A lone glutamine, the only one in the target, sits between a histidine and a glutamate on a strand of the binding site. The target is a multi-ubiquitin domain-containing protein from Actinomycetes, and the binder is a nanobody. Every structure and outcome here is a computational prediction, with no experimental measurement behind it.

Target sequence: MPMADAAPKTVTITVDREPVSGVPRHTTPNEILRLAGISPASHYLVKITGRHQESFEGRGEEPITVHEHEKFVSLSTGPTPTS

Starting nanobody: EVQLVESGGGVVQPGGSLRLSCAASGFTFRFATMYWYRQAAGIERELIAYINGEGITKYVDSVKGRFTISRDNSENTMYLQMNSLRAEDTGLYYCARRGVELDDDGEPLKKYDHWGQGTLVTVSS

Here is the predicted structure of the unmutated complex.
Amino acid sequence: MPMADAAPKTVTITVDREPVSGVPRHTTPNEILRLAGISPASHYLVKITGRHQESFEGRGEEPITVHEHEKFVSLSTGPTPTS
Amino acid sequence: EVQLVESGGGVVQPGGSLRLSCAASGFTFRFATMYWYRQAAGIERELIAYINGEGITKYVDSVKGRFTISRDNSENTMYLQMNSLRAEDTGLYYCARRGVELDDDGEPLKKYDHWGQGTLVTVSS
């Protein structure tokens, strides 16, 4: 059965002030980092919503839904336990 | 304004236990990864454990099995249960929250961490 009128499957978001297009609406923080050219081995994603900041440290493979024009930053994992 | 207030420090004998608390305000606590650091005299502050918004925890080897980090998102409070304390655990214990400074347009400027004033733990005979 064909799927008529499919919703847009990708959106454009911002990572570290740079637009990232072609981002699947259903994705993970680590996939977003990879699409932005940033290694998930050394960075984690933070979502910025107004004054709120949601850290995805340790949640890099968590399924999330992203929306057009959402803002993200990448932060270095920095000093971590068992470095 | 972000505020972090540690409490629960004190003097304890080796092998004893203490429970530290970190009361937080000024940010959406359930969204934040929260960190415990400690600083012994004459050395740099070291990260010892963290707990993310989903309750996933990580520890340095020197405290693993002895310390337990936890959080109560309804009370905006993080805890550190410290068991089997040793002299080398003596130090000033800080809770921390990592964040990003934003410009007037809501764009990221730089990493900006918040720290409490610390609570002193002394392990001595």
């Amino acid at each position: 059965m064909p799927m008529a009128d499919a919703a847009p499957k990708t959106v454009t978001i911002t990572v570290d002030r740079e637009p990232v297009s072609g981002v699947p609406r259903h994705t993970t923080p680590n996939e977003i980092l990879r699409l932005a050219g940033i290694s998930p081995a050394s960075h984690y994603l933070v979502k910025i919503t107004g004054r709120h900041q949601e850290s995805f440290e340790g949640r890099g493979e968590e399924p999330i839904t992203v929306h057009e024009h959402e803002k993200f930053v990448s932060l270095s994992t920095g000093p971590t336990p068992t470095s | 304004e972000v505020q972090l207030v540690e409490s629960g420090g004190g003097v304890v004998q080796p092998g004893g236990s203490l429970r530290l608390s970190c009361a937080a305000s000024g940010f959406t606590f359930r969204f934040a990864t929260m960190y415990w650091y400690r600083q012994a005299a004459g050395i740099e502050r070291e990260l010892i454990a963290y707990i993310n918004g989903e309750g996933i925890t990580k520890y340095v080897d020197s405290v693993k099995g002895r310390f337990t980090i936890s959080r109560d998102n309804s009370e905006n409070t993080m805890y550190l249960q410290m068991n089997s304390l040793r002299a080398e655990d003596t130090g000033l214990y800080y809770c921390a929250r990592r964040g990003v400074e934003l410009d007037d347009d809501g764009e990221p400027l730089k990493k900006y961490d918040h720290w409490g004033q610390g609570t002193l733990v002394t392990v001595s005979s």

Numbering runs sequentially along each chain, without an antibody scheme. At the start, the nanobody's first binding loop, CDR1, meets the target strand from His52 to Ser55, while CDR2 reaches target Glu57, Arg59 and Pro81. CDR3 hydrogen-bonds to the glutamine, Gln53, and covers target Ile48, Val73 and Leu75. This nanobody is our working design until a better one replaces it.

## Design 1: CDR1 and CDR3

Q: What happens with Thr33Ser + Arg98Trp + Glu107Asp + Leu109Tyr?

A: The predicted effect is negative, and we keep the start. There, binder Thr33 hydrogen-bonds to target Ser55, and binder Glu107 forms a salt bridge with target Lys71. A shorter aspartate may struggle to reach that lysine, but the variant has no reliable pose in which to check.

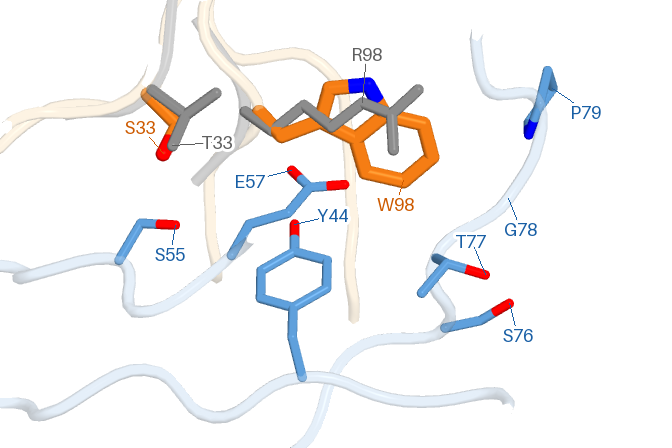
Arg98Trp + Thr33Ser overlaid on the earlier pose near target Tyr44, Ser55 and Ser76, with old side chains gray, new ones orange and target residues blue. The close-ups each come from a single predicted structure, whose polar contacts are dashed; some don't hold up in repeat predictions, and the text doesn't count them.

## Design 2: Across the loops

Q: How does Thr33Ile + Asn52Lys + Gly106Ser + Pro108Ile fare?

A: It has a negative predicted effect, and its placement is uncertain. Isoleucine lacks the hydroxyl that binder Thr33 offers target Ser55. Binder Asn52 bonds to the backbone of target Glu57 and lies against Arg59, which might repel a lysine. Replacing binder Pro108 could also loosen the fit against target Arg17 and Val73.

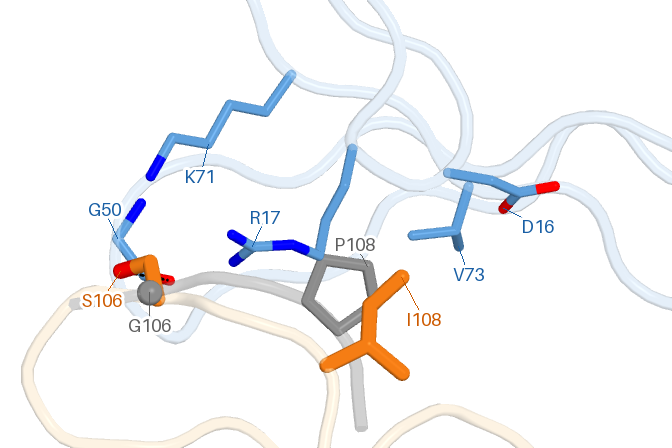
Pro108Ile + Gly106Ser beside target Arg17, Lys71 and Val73.

## Design 3: Larger side chains

Q: What about Thr33Asn + Tyr59Trp + Gly99Leu + Glu107Tyr?

A: The prediction is negative, with no dependable new contacts to inspect. Tyrosine removes the charge that pairs binder Glu107 with target Lys71. Binder Gly99 only grazes target Gln53, but leucine could restrict the loop's shape. Neither possibility is tested separately.

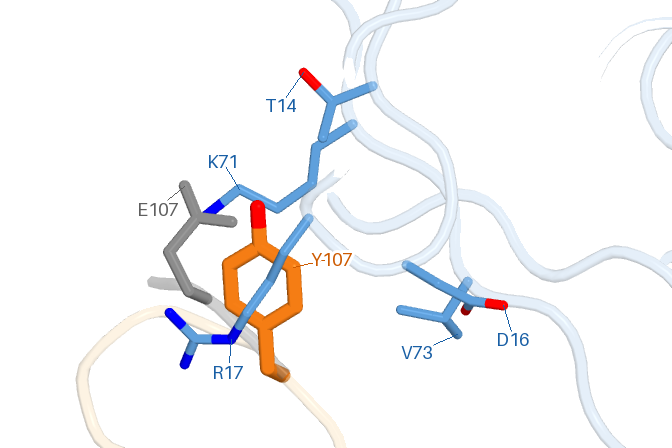
Glu107Tyr near target Arg17, Lys71 and Val73.

## Design 4: Polar replacements

Q: What do you expect from Phe31Lys + Tyr50His + Leu102His + Gly106Gln?

A: Here the computed effect is negative. In the working design, binder Phe31 rests on target His52 and Glu54, binder Tyr50 on target Glu57 and Pro81, and binder Leu102 on target Ile48. More polar replacements may cover these surfaces poorly, although the new pose is unresolved.

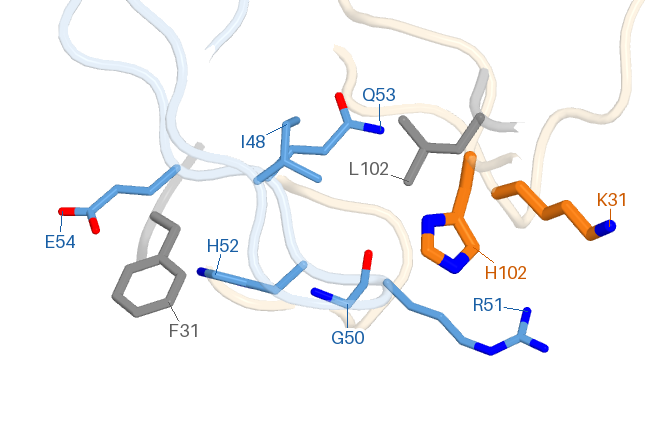
Leu102His + Phe31Lys with target Ile48, His52 and Glu54.

## Design 5: A hydroxyl

Q: What does Phe31Tyr do alone?

A: Its predicted effect is negative. Besides packing its ring, binder Phe31 pairs backbone to backbone with target Ser55. Tyrosine could in principle do both, yet the variant cannot be placed with confidence. The contacts do not explain why.

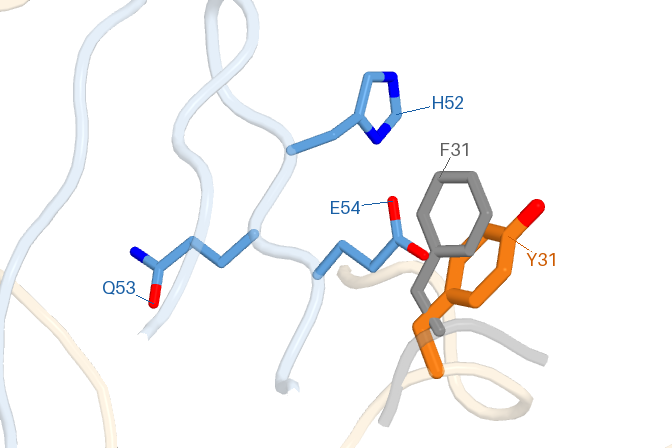
Phe31Tyr beside target His52, Gln53 and Glu54.

## Design 6: CDR1 with CDR2

Q: And Phe31Tyr + Glu54Lys + Ile56Gly + Lys58Asp?

A: The predicted effect is positive, and this becomes the working design. The pose shifts, bringing binder Tyr31 against target Glu57, Gly58 and Arg59. Binder position 54 gives up its salt bridge to target Arg59, position 58 leaves target Pro81, and none of the substituted CDR2 residues holds a steady contact.

Binder Thr33 switches its hydrogen bonding from target Ser55 to Glu57, while binder Thr28 and Tyr35 lose their bonds to target His52 and Glu57. Since tyrosine alone is unfavorable, the CDR2 substitutions may permit an arrangement that accommodates it.

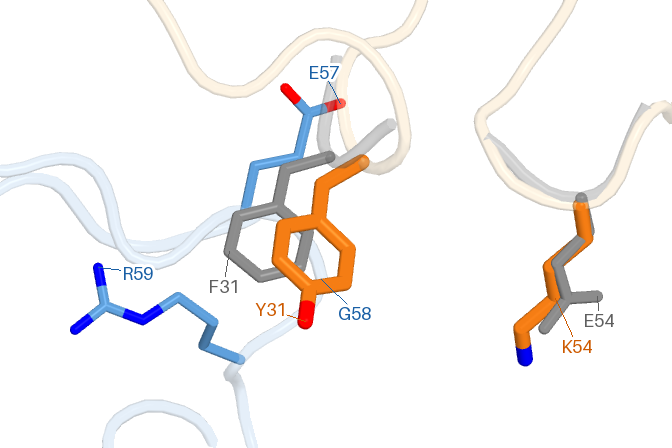
Phe31Tyr + Glu54Lys near target Glu57, Gly58 and Arg59, with the old binder laid onto the new pose.

## Design 7: Aromatic rings

Q: Where does Tyr31Phe + Arg98Trp + Pro108Tyr take us?

A: To a strongly negative predicted effect, without a trustworthy pose. In the working design, binder Arg98 now hydrogen-bonds to target Ser76 and the backbone of Gly78, a network tryptophan is unlikely to reproduce. Tyrosine may also crowd the place where binder Pro108 meets target Arg17 and Val73.

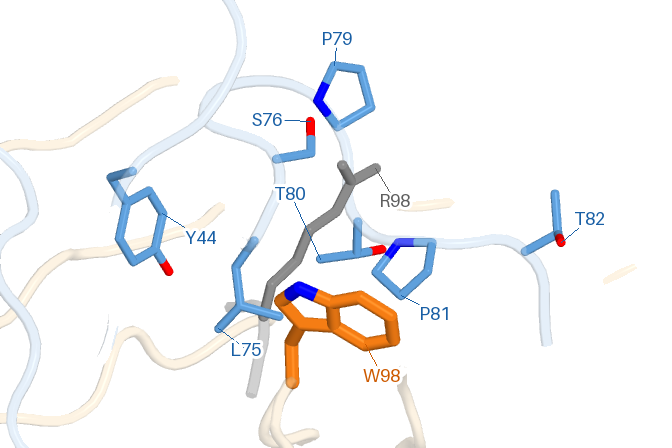
Arg98Trp among target Tyr44, Leu75 and Ser76.

## Design 8: Charges in CDR3

Q: What follows from Arg97Gly + Val100Ala + Glu107Arg + Lys111Asp?

A: A large negative effect is predicted, and the binding geometry is unclear. Binder Glu107 and Lys111 form salt bridges with target Lys71 and Asp16, respectively, so reversing their charges could bring repulsion. Alanine also offers less surface than binder Val100 to target Val73 and Leu75.

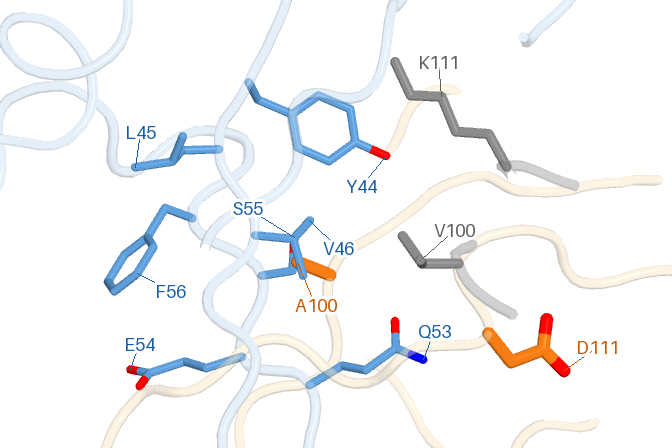
Lys111Asp + Val100Ala overlaid on the earlier pose, with target Tyr44, Val46 and Gln53.

## Design 9: Shape and length

Q: How about Arg98Trp + Leu102Ile + Glu107Asp?

A: The modelled effect is strongly negative. Beyond the loss of the arginine, isoleucine moves the branch point where binder Leu102 fits against target Ile48 and Arg51, and aspartate shortens the reach toward target Lys71. Any of these could matter, and no clear pose emerges.

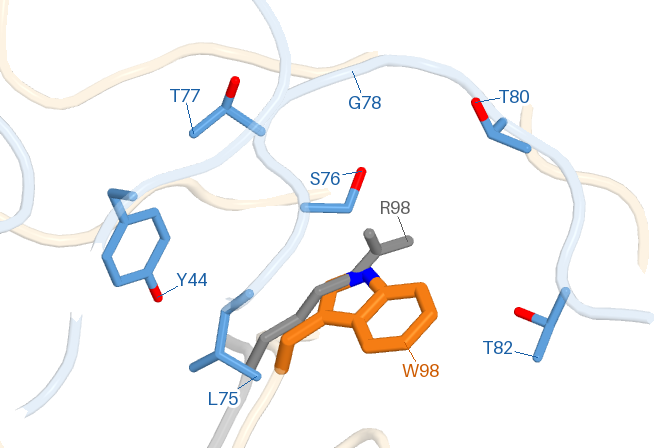
Arg98Trp near target Tyr44, Ser76 and Gly78.

## Design 10: Proline in CDR3

Q: What if the only substitution is Arg98Pro?

A: The prediction is strongly negative, with no settled pose. Proline cannot donate the hydrogen bonds that binder Arg98 makes to target Ser76 and Gly78, and it constrains the backbone. This isolated change suggests that the current arrangement depends on the arginine.

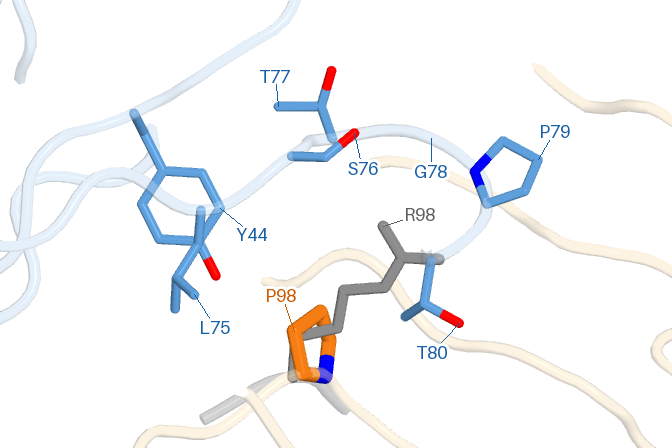
Arg98Pro beside target Leu75, Ser76 and Gly78.

## Design 11: A polar set

Q: How does Tyr31His + Arg98Thr + Pro108Glu + Lys111Asn compare?

A: Its predicted effect is negative by a wide margin, and its contacts remain uncertain. Threonine is probably too short to replace the arginine. Asparagine removes binder Lys111's charge pairing with target Asp16 and may lose its packing against Val73 and Leu75.

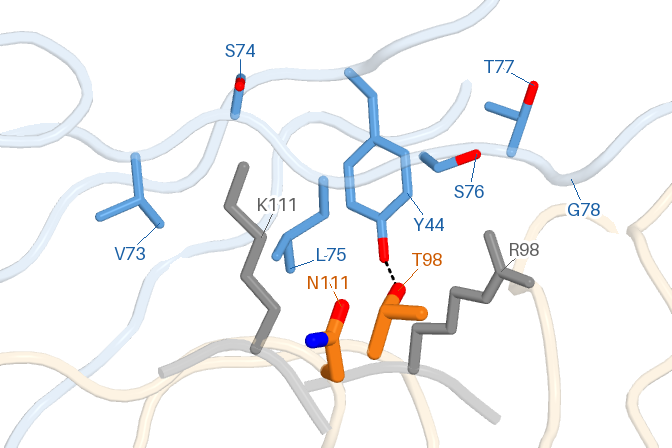
Arg98Thr + Lys111Asn with target Val73, Ser74, Leu75 and Ser76.

## Design 12: Smaller side chains

Q: What comes of Tyr31Phe + Arg98Ala + Glu107Asp?

A: The computed effect is strongly negative. Each substitution trims a contacting side chain: the ring beside target Arg59, the donor to target Ser76 and the acid facing target Lys71. Losing the arginine could be enough, but there is no credible pose to examine.

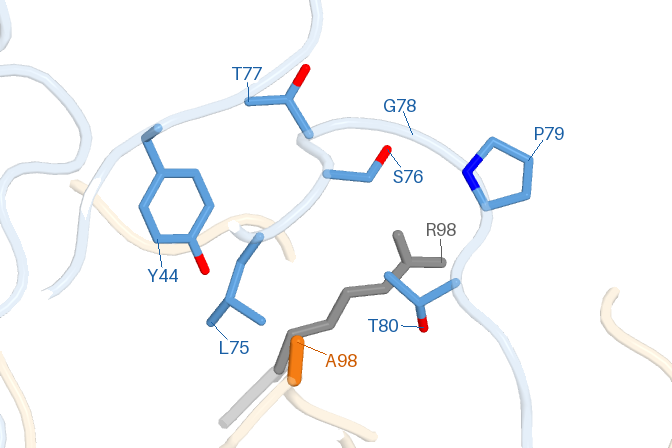
Arg98Ala near target Tyr44, Ser76 and Gly78.

## Design 13: A charge reversal

Q: What does Arg98Glu do by itself?

A: It has a large negative predicted effect and leaves the pose undetermined. The backbone carbonyls of target Ser76 and Gly78 can accept hydrogen bonds from arginine. Glutamate is itself an acceptor, so it probably makes a poor partner for them.

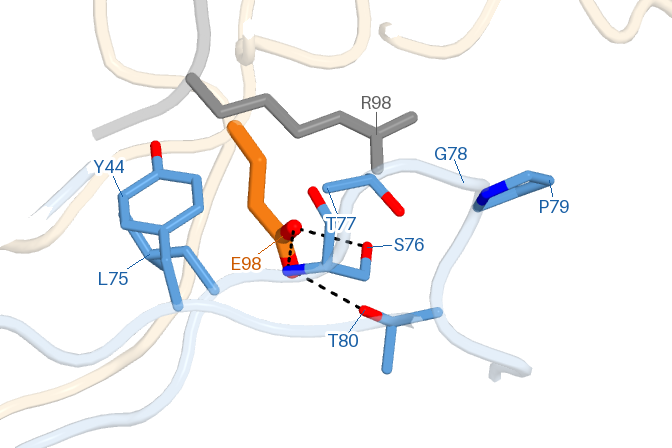
Arg98Glu beside target Ser76, Thr77 and Gly78.

## Design 14: An aliphatic side chain

Q: And Arg98Leu?

A: The predicted effect is negative, though less severe than with proline or glutamate. Leucine also lacks the donors for target Ser76 and Gly78. Nearby target Tyr44 and Leu75 might offer some hydrophobic compensation, but without a reliable pose that is conjecture.

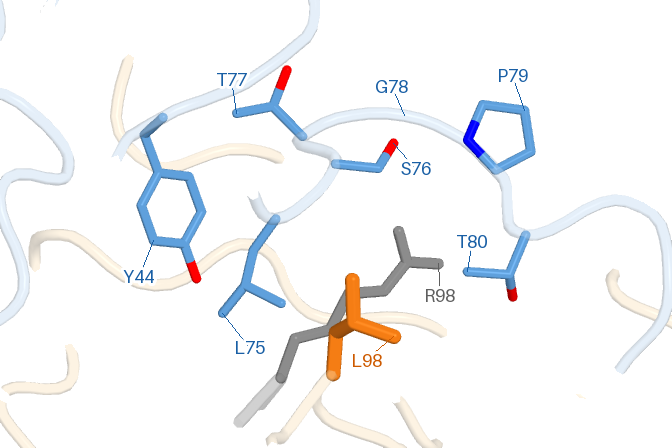
Arg98Leu with target Tyr44, Leu75 and Ser76.

## Design 15: The base of CDR3

Q: What do you expect from Arg97Phe + Arg98Pro + Asp113Ile?

A: The predicted effect is strongly positive, and all three join the working design. The arginine's bonds to target Ser76 and Gly78 disappear. In this model, binder Phe97 only brushes target Gln53, binder Pro98 grazes target Tyr44 and Leu75, and binder Ile113 has no lasting contact.

The pose shifts, however, and binder framework residue Glu1 gains backbone pairing, packing and a salt bridge with target Arg51. Some contacts go, including that of binder Val100 with target Leu75. The substitutions may reshape the base of CDR3 so that the arginine is no longer needed. Proline alone is strongly unfavorable, so we can credit only the combination.

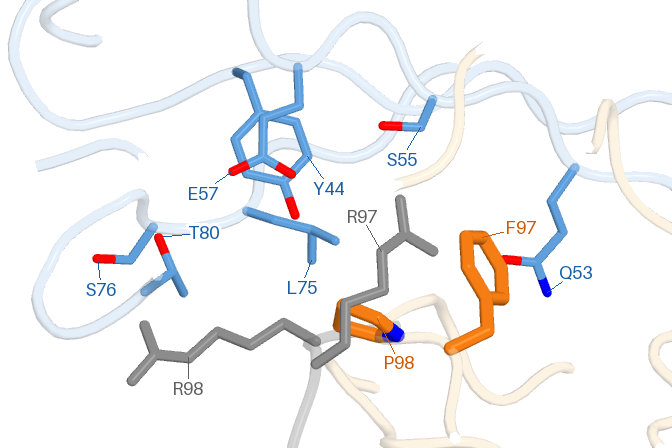
Arg98Pro + Arg97Phe among target Tyr44, Gln53, Ser55 and Leu75.

## Design 16: Lysine to threonine

Q: What happens with Lys111Thr?

A: A positive effect is predicted, and the working design takes the threonine. In the shifted pose, binder Lys111 already lacks its salt bridge and simply rests against target Leu75. Threonine keeps that contact, perhaps at a lower cost than a flexible, charged chain. Binder Glu1 loses packing with target Arg51, and binder Gly26 loses a bond to target His52, so contacts alone do not explain the gain.

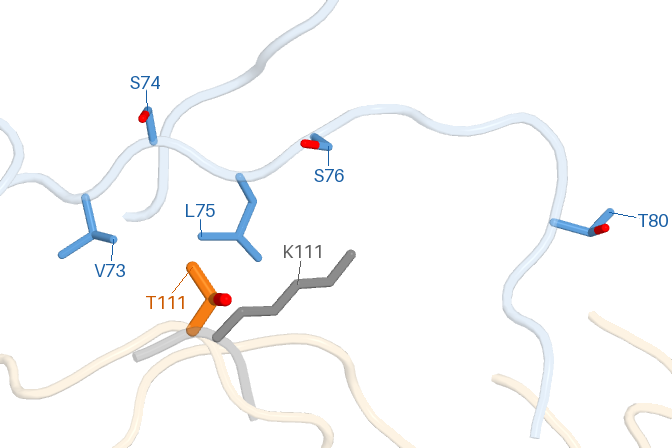
Lys111Thr beside target Val73, Ser74 and Leu75.

## Design 17: An amide and acids

Q: How does Gly26Asn + Leu102Glu + Leu109Asp fare?

A: The prediction is strongly negative, and the working design stands. Binder Gly26 pairs its backbone with that of target Gln53, possibly in a conformation that suits glycine. Binder Leu102 lies against target Ile48 and Arg51, where glutamate may lose more in packing than it gains from charge. The new contacts cannot be assigned.

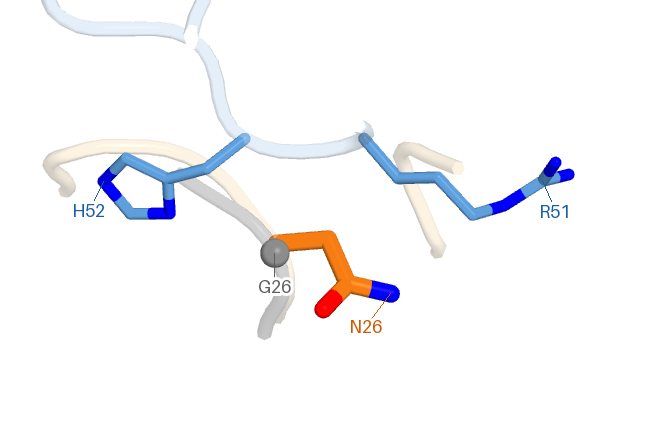
Gly26Asn near target Arg51 and His52.

## What the target wants

The best design overall is design 16, whose predicted effect relative to the start is strongly positive. It carries Phe31Tyr + Glu54Lys + Ile56Gly + Lys58Asp + Arg97Phe + Arg98Pro + Lys111Thr + Asp113Ile.

Final nanobody: EVQLVESGGGVVQPGGSLRLSCAASGFTFRYATMYWYRQAAGIERELIAYINGKGGTDYVDSVKGRFTISRDNSENTMYLQMNSLRAEDTGLYYCAFPGVELDDDGEPLKTYIHWGQGTLVTVSS

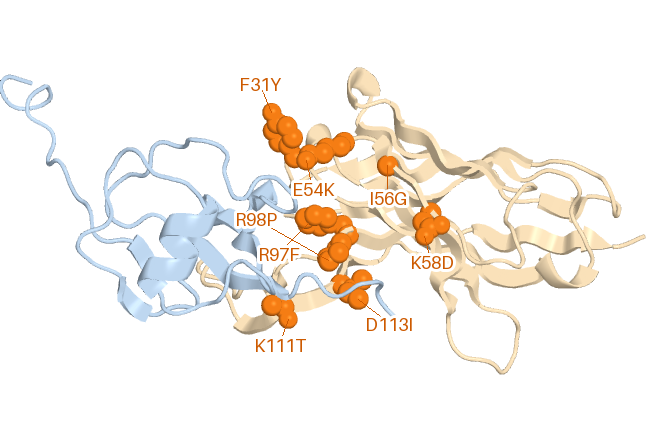
The final complex, with the target pale blue, the binder pale orange and side chains that differ from the start as orange spheres.

The predictions favor backbone pairing along target Arg51 to Gln53, supplied in the confidently modelled final interface by binder Glu1, Gly26 and Thr28. Nearby, binder Phe97 sets a ring against target Ser55, binder Tyr31 covers target Arg59, and binder Thr33 offers a hydroxyl to target Glu57.

They also favor uncharged packing over target Val46, Ile48, Val73 and Leu75, provided by binder Val100, Leu102, Pro108 and Thr111, while framework Leu47 meets target Thr80 and Pro81. Acids at binder positions 1 and 107 complement target Arg51 and Lys71.

The predictions discourage polar replacements at binder position 102 and shortening or removing the acid at 107, although that evidence comes only from combined substitutions. They also discourage introducing Tyr31 or replacing Arg98 in isolation: tyrosine at 31 and proline at 98 are favored only with their companion substitutions and a shifted pose.